Q: The target is the DUF1795 domain-containing protein from Micrococcus terreus.

Target sequence: MSSPTWQVPTDVPGWEPAILGENGVDQLADQDGCQYTATLNPAEPTPGVTDAEATEQLEQGYIWSFDPSQEPQHEQSRAAVRTPEEGTVEVRRVDTAHTDPAGEQYRSVMLLRVLSADSTQLSLLYTCPASTFDQAELDQLLSQTTLLGVEPSDL

Starting minibinder: MKKTEVVALVQALSVRLYNMSEEEAEEVIEFLRKRVEETPDDELKKLFDKLLEKALKRYEEFKEKLNQ

Co-folded model of the target and the binder:
């Protein structure tokens, strides 16, 4: 069986690869301080825990990972990532407005999913200084991103 | 690496800490140790160090649960 793999766009104008396929990480960066980071890693299924429950736990862990001094404001929602042949994998989405230690304002969008059938968890993070965050840019990057080696599924 | 690249990378990798296998934990820890060593800027080095510290704590907690 093939392992799950992110296929991220590598020829988007203004974006350059920073990391490609290193330890399950693909990272692109633009000139305005935005980053687009996709990860995949093995994750052992917990008996009796559904993908929805595991993904919710992962989502809560991400939210709690923020230091209170960052003053994070989170908004939770649902989204999907593309698979081949017009399929999708449903993910949890967390939009966060937060501050770095130097007082710089940031906006981040994190997509999260546990895939127990593939013993894998995934994340996809778009984060920018608040002044350069661009939803249309994120949508374009997502439209050019494909999750390979998995079956379409919902949470 | 630029500060924003490090911040984003650390933010993305923090998610991996929740469901690591023992082998995955060793690989993540090695990856982070290398990043700490390779990063010349002290502020950026600290960002990787903080995540490394969290990874080491999670790894020890994982090993403790396996021994129960």
């Amino acid at each position: 069986m093939s392992s799950p793999t992110w296929q991220v766009p590598t020829d988007v104008p203004g974006w350059e690869p920073a990391i490609l396929g290193e330890n399950g990480v693909d990272q692109l960066a633009d000139q305005d301080g935005c980053q687009y980071t996709a990860t995949l890693n093995p994750a052992e299924p917990t008996p009796g825990v559904t993908d929805a429950e595991a993904t919710e736990q992962l989502e809560q862990g991400y939210i709690w990972s923020f230091d209170p001094s960052q003053e994070p404001q989170h908004e939770q929602s649902r989204a999907a990532v593309r698979t081949p042949e017009e399929g999708t994998v449903e993910v949890r989405r967390v939009d966060t407005a937060h501050t770095d230690p130097a007082g710089e304002q940031y906006r981040s969008v994190m997509l999260l999913r546990v895939l127990s059938a593939d013993s894998t968890q995934l994340s996809l993070l778009y984060t920018c200084p608040a002044s350069t965050f661009d939803q249309a840019e994120l949508d374009q990057l997502l439209s050019q991103t494909t999750l390979l080696g998995v079956e379409p599924s919902d949470l | 690496m630029k500060k924003t690249e490090v911040v984003a990378l650390v933010q993305a990798l923090s998610v991996r800490l929740y469901n690591m296998s023992e082998e995955e934990a060793e690989e993540v820890i090695e990856f982070l140790r290398k990043r700490v060593e390779e990063t010349p800027d002290d502020e950026l080095k600290k960002l990787f160090d903080k995540l490394l510290e969290k990874a080491l704590k999670r790894y020890e907690e994982f090993k403790e649960k396996l021994n129960q």

A: All structures and effects described here are computed rather than measured, and may not reflect real binding.

Q: Binder A12, in the first helix, rests against target T37. Is A12Y a gain-of-affinity swap?

A: No, it reduces predicted affinity, and the mutant has no reliable placement on the target. The ring is probably too bulky for a spot that alanine fits.

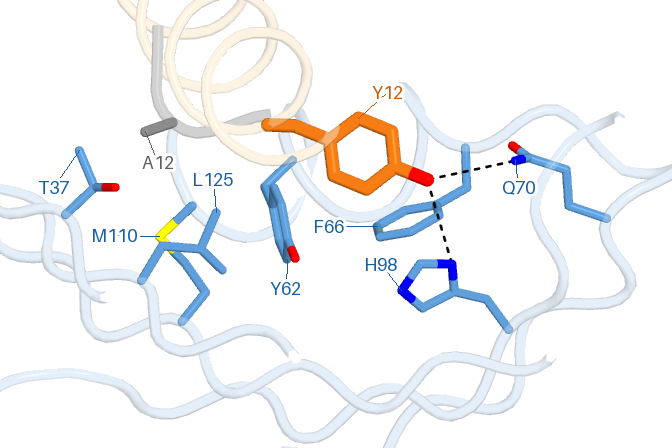
A12Y near target T37, Y62 and M110, with the old side chain gray, the new one orange and target residues blue. Only one of the repeated predictions is pictured each time, with dashes for its possible hydrogen bonds; the text follows the consensus of the predictions, so the two can differ.

Q: Binder F31, in the second helix, only grazes target E22 and N23. Which binds more tightly, F31M or the running best?

A: F31M, by a large predicted margin, so it becomes the running best. Methionine packs against both residues, perhaps because a flexible chain settles where a rigid ring cannot. Binder A12 leaves target T37, but binder L9 gains target Q27, and binder R16 reaches target T39 and the L40 backbone.

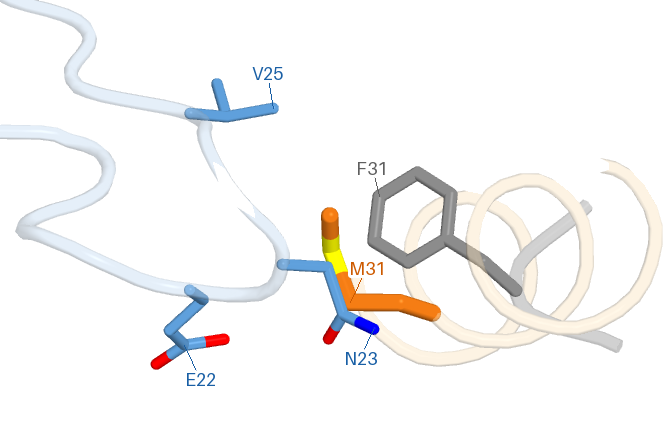
F31M beside target E22, N23 and V25.

Q: Binder R58, in the third helix, lies against target W64 and S65 and hydrogen-bonds with W64. What is the expected outcome of R58H?

A: Binding is likely impaired. Histidine makes no lasting contact, and the salt bridge from binder K3 to target D100 disappears. The shorter side chain may lack the reach for this patch.

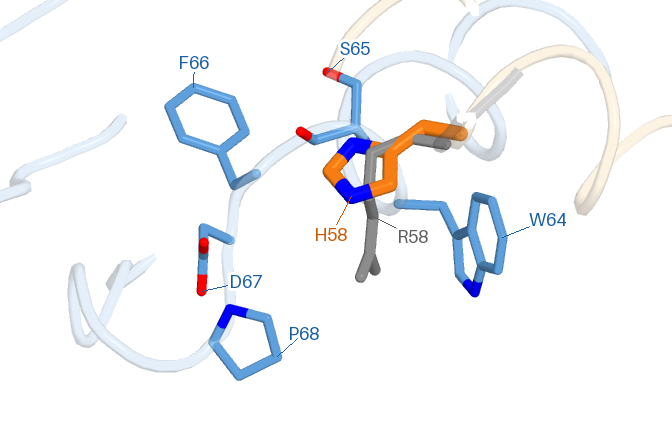
R58H beside target W64, S65 and D67.

Q: Binder T4 packs and hydrogen-bonds with target Q35, and binder S14 brushes target S65. Binder E60 and K63 make no stable contact. How does T4S+S14N+E60K+K63R affect complex formation?

A: It is predicted to be disfavoured. Serine keeps the hydrogen bond but loses the packing, and the other new residues add nothing. The binder shifts, loosening first-helix contacts with target D100, Q27 and Q121. No single swap can be blamed.

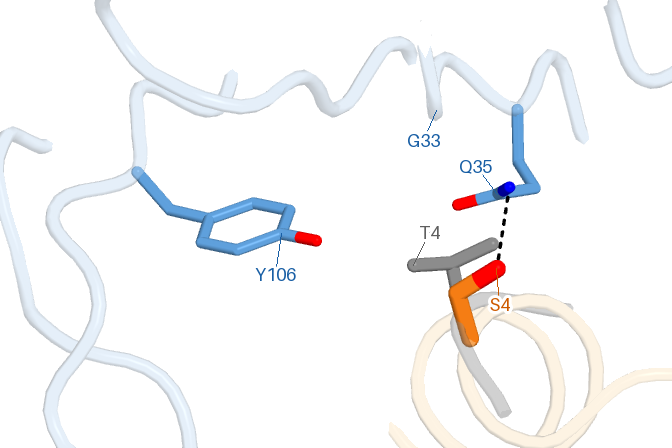
T4S beside target G33, Q35 and Y106.

Q: Binder V15 nestles among target L58, Y62, M110 and L112, its backbone hydrogen-bonded to target Q121. Does V15Q raise affinity?

A: No, predicted affinity falls sharply, with no dependable docking. This hydrophobic pocket seems to suit a compact nonpolar group, and glutamine is both longer and polar.

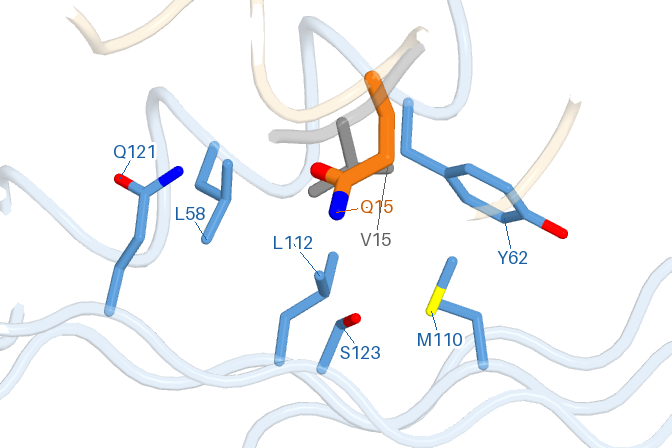
V15Q among target L58, Y62, M110 and L112.

Q: Binder L9, in the first helix, packs against target I19 and Q27. Compare L9S with the running best: which binds more tightly?

A: The running best is predicted to, by far. The mutant finds no convincing position, probably because small, polar serine cannot cover the surface that leucine buries.

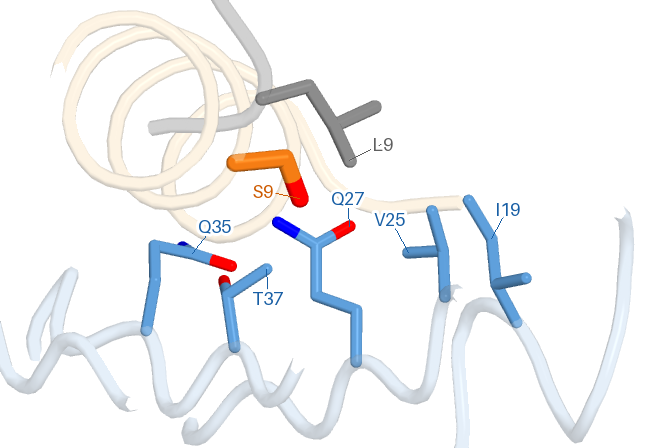
L9S laid onto the earlier pose, near target I19, V25 and Q27.

Q: Binder L66, near the end of the third helix, touches target Q57. What binding outcome is expected for L66E?

A: Likely much impaired. Glutamate makes no steady contact, and distant contacts rearrange: binder A12 regains target T37, for example, while binder N19 leaves target A43. Losing a nonpolar anchor may let the binder reseat less favourably.

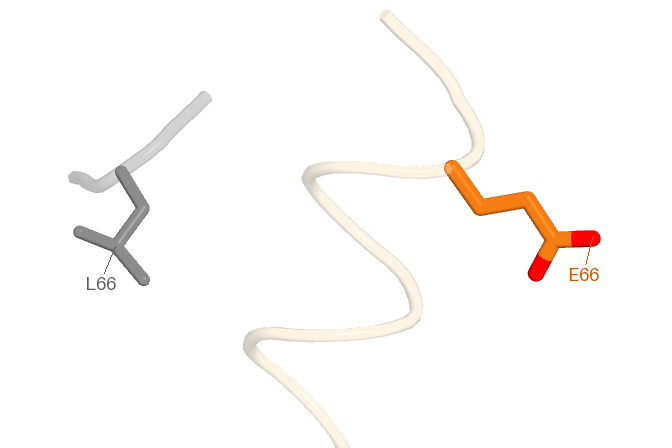
L66E, with the old binder laid onto the new pose.

Q: Binder Q11 hydrogen-bonds to target Y62 and S108 and touches L125. Binder N19 touches target A43 and hydrogen-bonds to Q121. Binder R58 and L66 meet target W64 and Q57, respectively. Predict the effect of Q11V+N19Y+R58V+L66Q on complex formation.

A: It is predicted to be strongly disfavoured, with no trustworthy pose. Valine side chains cannot hydrogen-bond, and tyrosine may crowd the loop, but these effects cannot be separated.

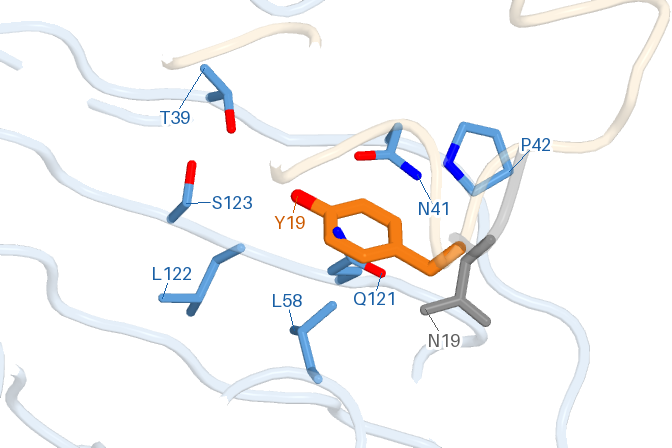
N19Y laid onto the earlier pose, near target N41, L58 and Q121.

Q: Binder Y18, in the loop after the first helix, lies on target L58 and G61 and hydrogen-bonds to the G61 backbone. Is Y18H a gain-of-affinity swap?

A: Yes, predicted affinity improves, and this mutant becomes the running best. Histidine keeps the packing without the hydrogen bond. Binder F62 gains target Q57, while binder K3 loses its salt bridge. The smaller ring may let the third helix settle closer.

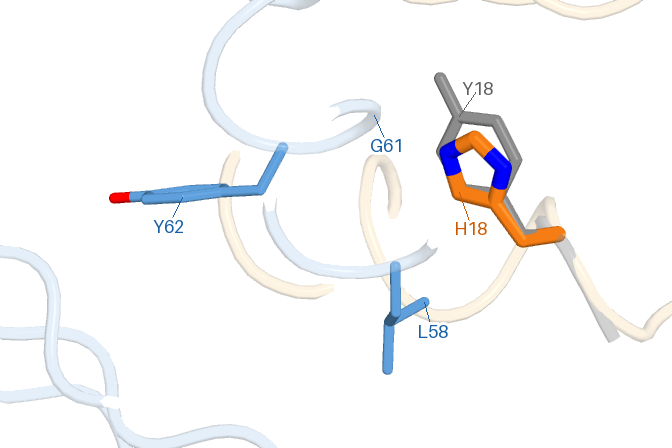
Y18H beside target L58, G61 and Y62.

Q: Binder S21, in the same loop, has no persistent target contact. Which binds more tightly, S21T or the running best?

A: The running best, by a wide predicted margin. Threonine makes no contact either, and elsewhere some are gained and others lost, including binder N19 with target A43. The contacts do not explain so large a drop, though a branched side chain could distort the loop.

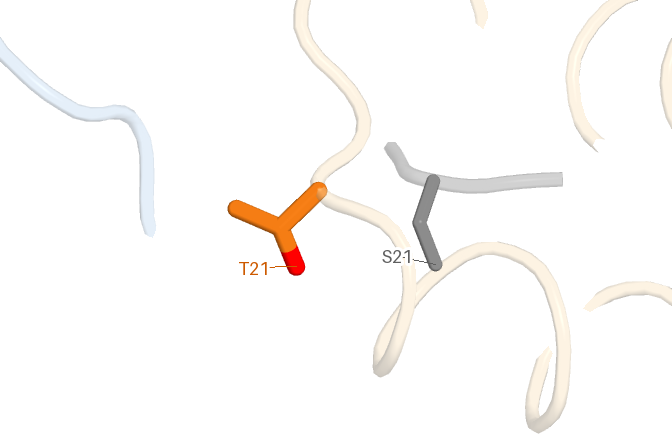
Close-up of S21T in the binder.

Q: Binder H18 lies on target L58 and G61. Binder R35 touches target I19 and hydrogen-bonds to the A18 backbone. Binder R58 and E61 both meet target W64. What is expected of H18N+R35L+R58V+E61D?

A: Binding is likely much impaired, and no credible complex emerges. Every swap shortens a contacting side chain, so the losses may add up.

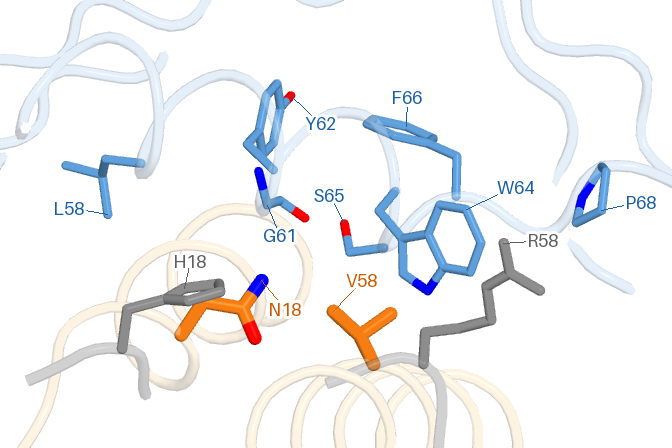
R58V and H18N laid onto the earlier pose, near target L58, G61 and W64.

Q: Binder E5 touches target Q35, binder N19 meets target A43 and Q121, and binder R58 spans target W64, S65 and P68. Binder F62 covers target Q57, Q60, G61 and W64. How does E5Y+N19L+R58K+F62W affect complex formation?

A: It is predicted to be heavily disfavoured, leaving the placement uncertain. Leucine cannot make asparagine's side-chain hydrogen bonds, and the larger rings may not fit, but no swap is isolated.

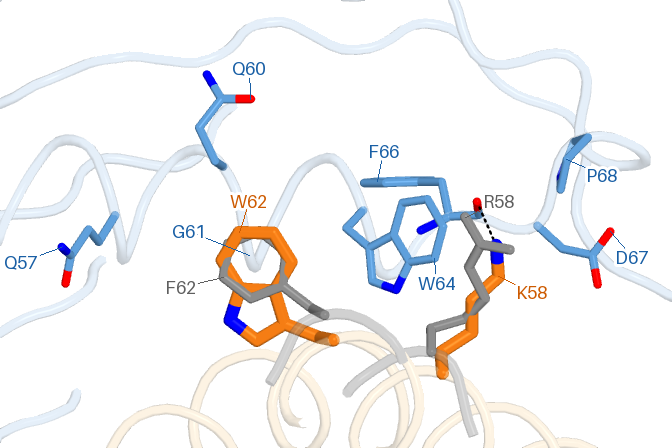
R58K and F62W near target Q57, G61 and W64.

Q: Binder K2 skims target D30, Q31 and G33, and binder K50 touches target P101. Binder R58 and F62 both lie against target W64. Does K2D+K50I+R58K+F62L raise affinity?

A: No, predicted affinity is about unchanged, so the running best stays. The binder docks differently, with none of the new residues in steady contact. The tie therefore does not show that these swaps suit the earlier pose.

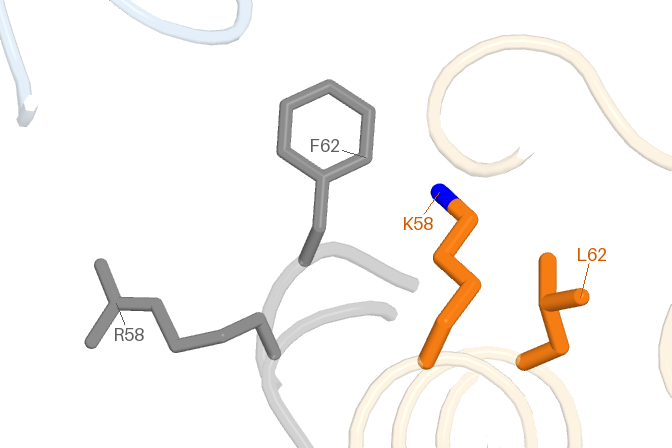
R58K and F62L, with the old binder laid onto the new pose.

Q: In the binder's third helix, K50 touches target P101, K54 forms a salt bridge with target D67, and R58 and E61 meet target W64. Which binds more tightly, K50R+K54S+R58A+E61N or the running best?

A: The running best is predicted to bind far more tightly. Binder R50 takes over the salt bridge, and binder S54 hydrogen-bonds to the target backbone. However, binder A58 keeps only packing on target W64 and S65, and binder N61 loses contact. A weaker hold on W64 may outweigh the gains.

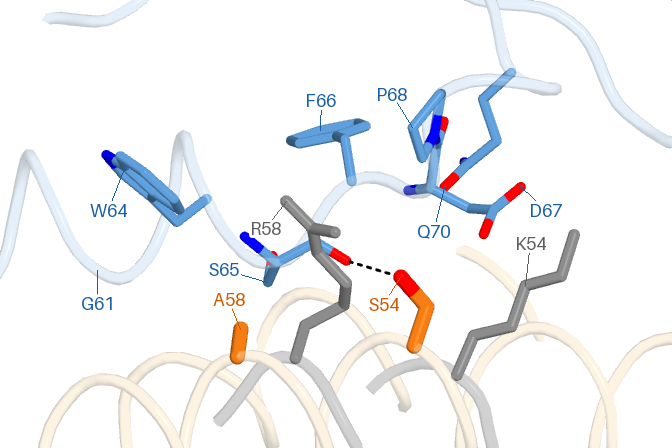
R58A and K54S near target W64, S65 and D67.

Q: Binder V15 occupies the pocket of target L58, Y62, M110 and L112. What is the expected outcome of V15W?

A: Likely severely impaired, with no well-defined complex. Tryptophan is hydrophobic but much larger. Together with V15Q, this suggests that the pocket has little room to spare.

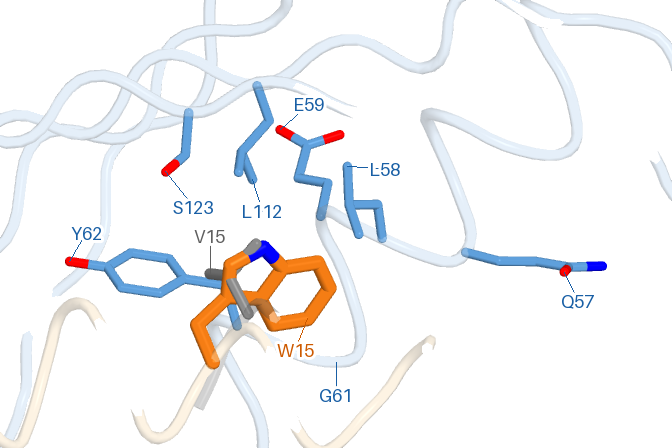
V15W among target L58, Y62 and L112.

Q: Binder E5 touches target Q35, and binder V7 touches target Y106. Binder R16 lies on target T39 and N41 and hydrogen-bonds to the N23 backbone. Binder M20 has no steady contact. How does E5Q+V7I+R16M+M20A affect complex formation?

A: It is predicted to be favoured, making this the running best. Binder Q5 adds a hydrogen bond to target Q27, I7 stays on target Y106, and A20 grazes target N41. Binder M16 gives up the N23 bond but covers target V25, T39 and N41. Binder M31 also reaches V25, and binder K3 regains its salt bridge. Better nonpolar packing around V25 may help, though the credit belongs to the whole set.

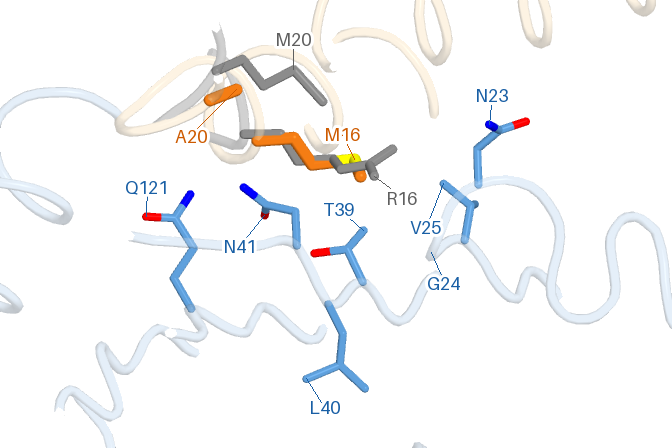
R16M and M20A near target V25, T39 and N41.

Q: Binder R35, in the second helix, touches target I19, hydrogen-bonds to the A18 backbone and forms a salt bridge with E22. Is R35D a gain-of-affinity swap?

A: No, it lowers predicted affinity. Aspartate loses those contacts and puts a negative charge near target E22, which probably repels it. A new hydrogen bond from binder T4 to target G33 does not compensate.

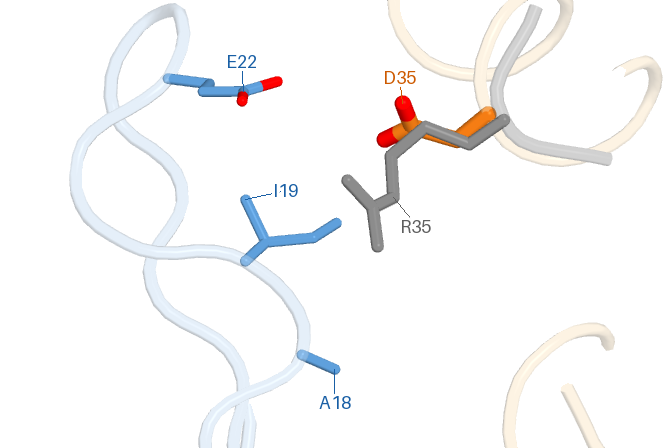
R35D beside target A18, I19 and E22.

Q: Which design is best overall?

A: The one carrying F31M, Y18H and E5Q+V7I+R16M+M20A. It is predicted to bind far better than the start, with a confidently modelled interface.

Final sequence: MKKTQVIALVQALSVMLHNASEEEAEEVIEMLRKRVEETPDDELKKLFDKLLEKALKRYEEFKEKLNQ

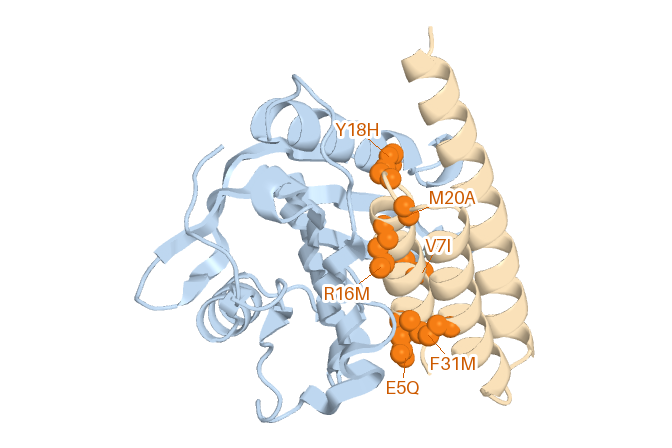
The final complex, with the target pale blue, the binder pale orange and side chains that differ from the start as orange spheres.

Q: What does this target want from a binder?

A: The predictions favour a closely fitted first helix: compact, nonpolar V15 in the pocket of target L58, Y62, M110 and L112, a small residue at binder position 12, and L9 against target Q27. Binder Q11 and N19 hydrogen-bond to target Y62 and Q121, respectively, though neither is swapped alone.

Beyond that helix, they favour histidine over tyrosine at binder position 18, flexible M31 against target E22, N23 and V25, and positive R35 beside target E22. Binder Q5, I7, M16 and A20 are supported only as a group. In the modelled pose, the third helix does best with long R58 at target W64 and nonpolar L66 on target Q57, with binder F62 packed between them.

The predictions argue against bulk at binder positions 12 and 15, serine at 9, and acidic side chains at 35 and 66. They also disfavour threonine at 21, even though that position makes no steady contact with the target.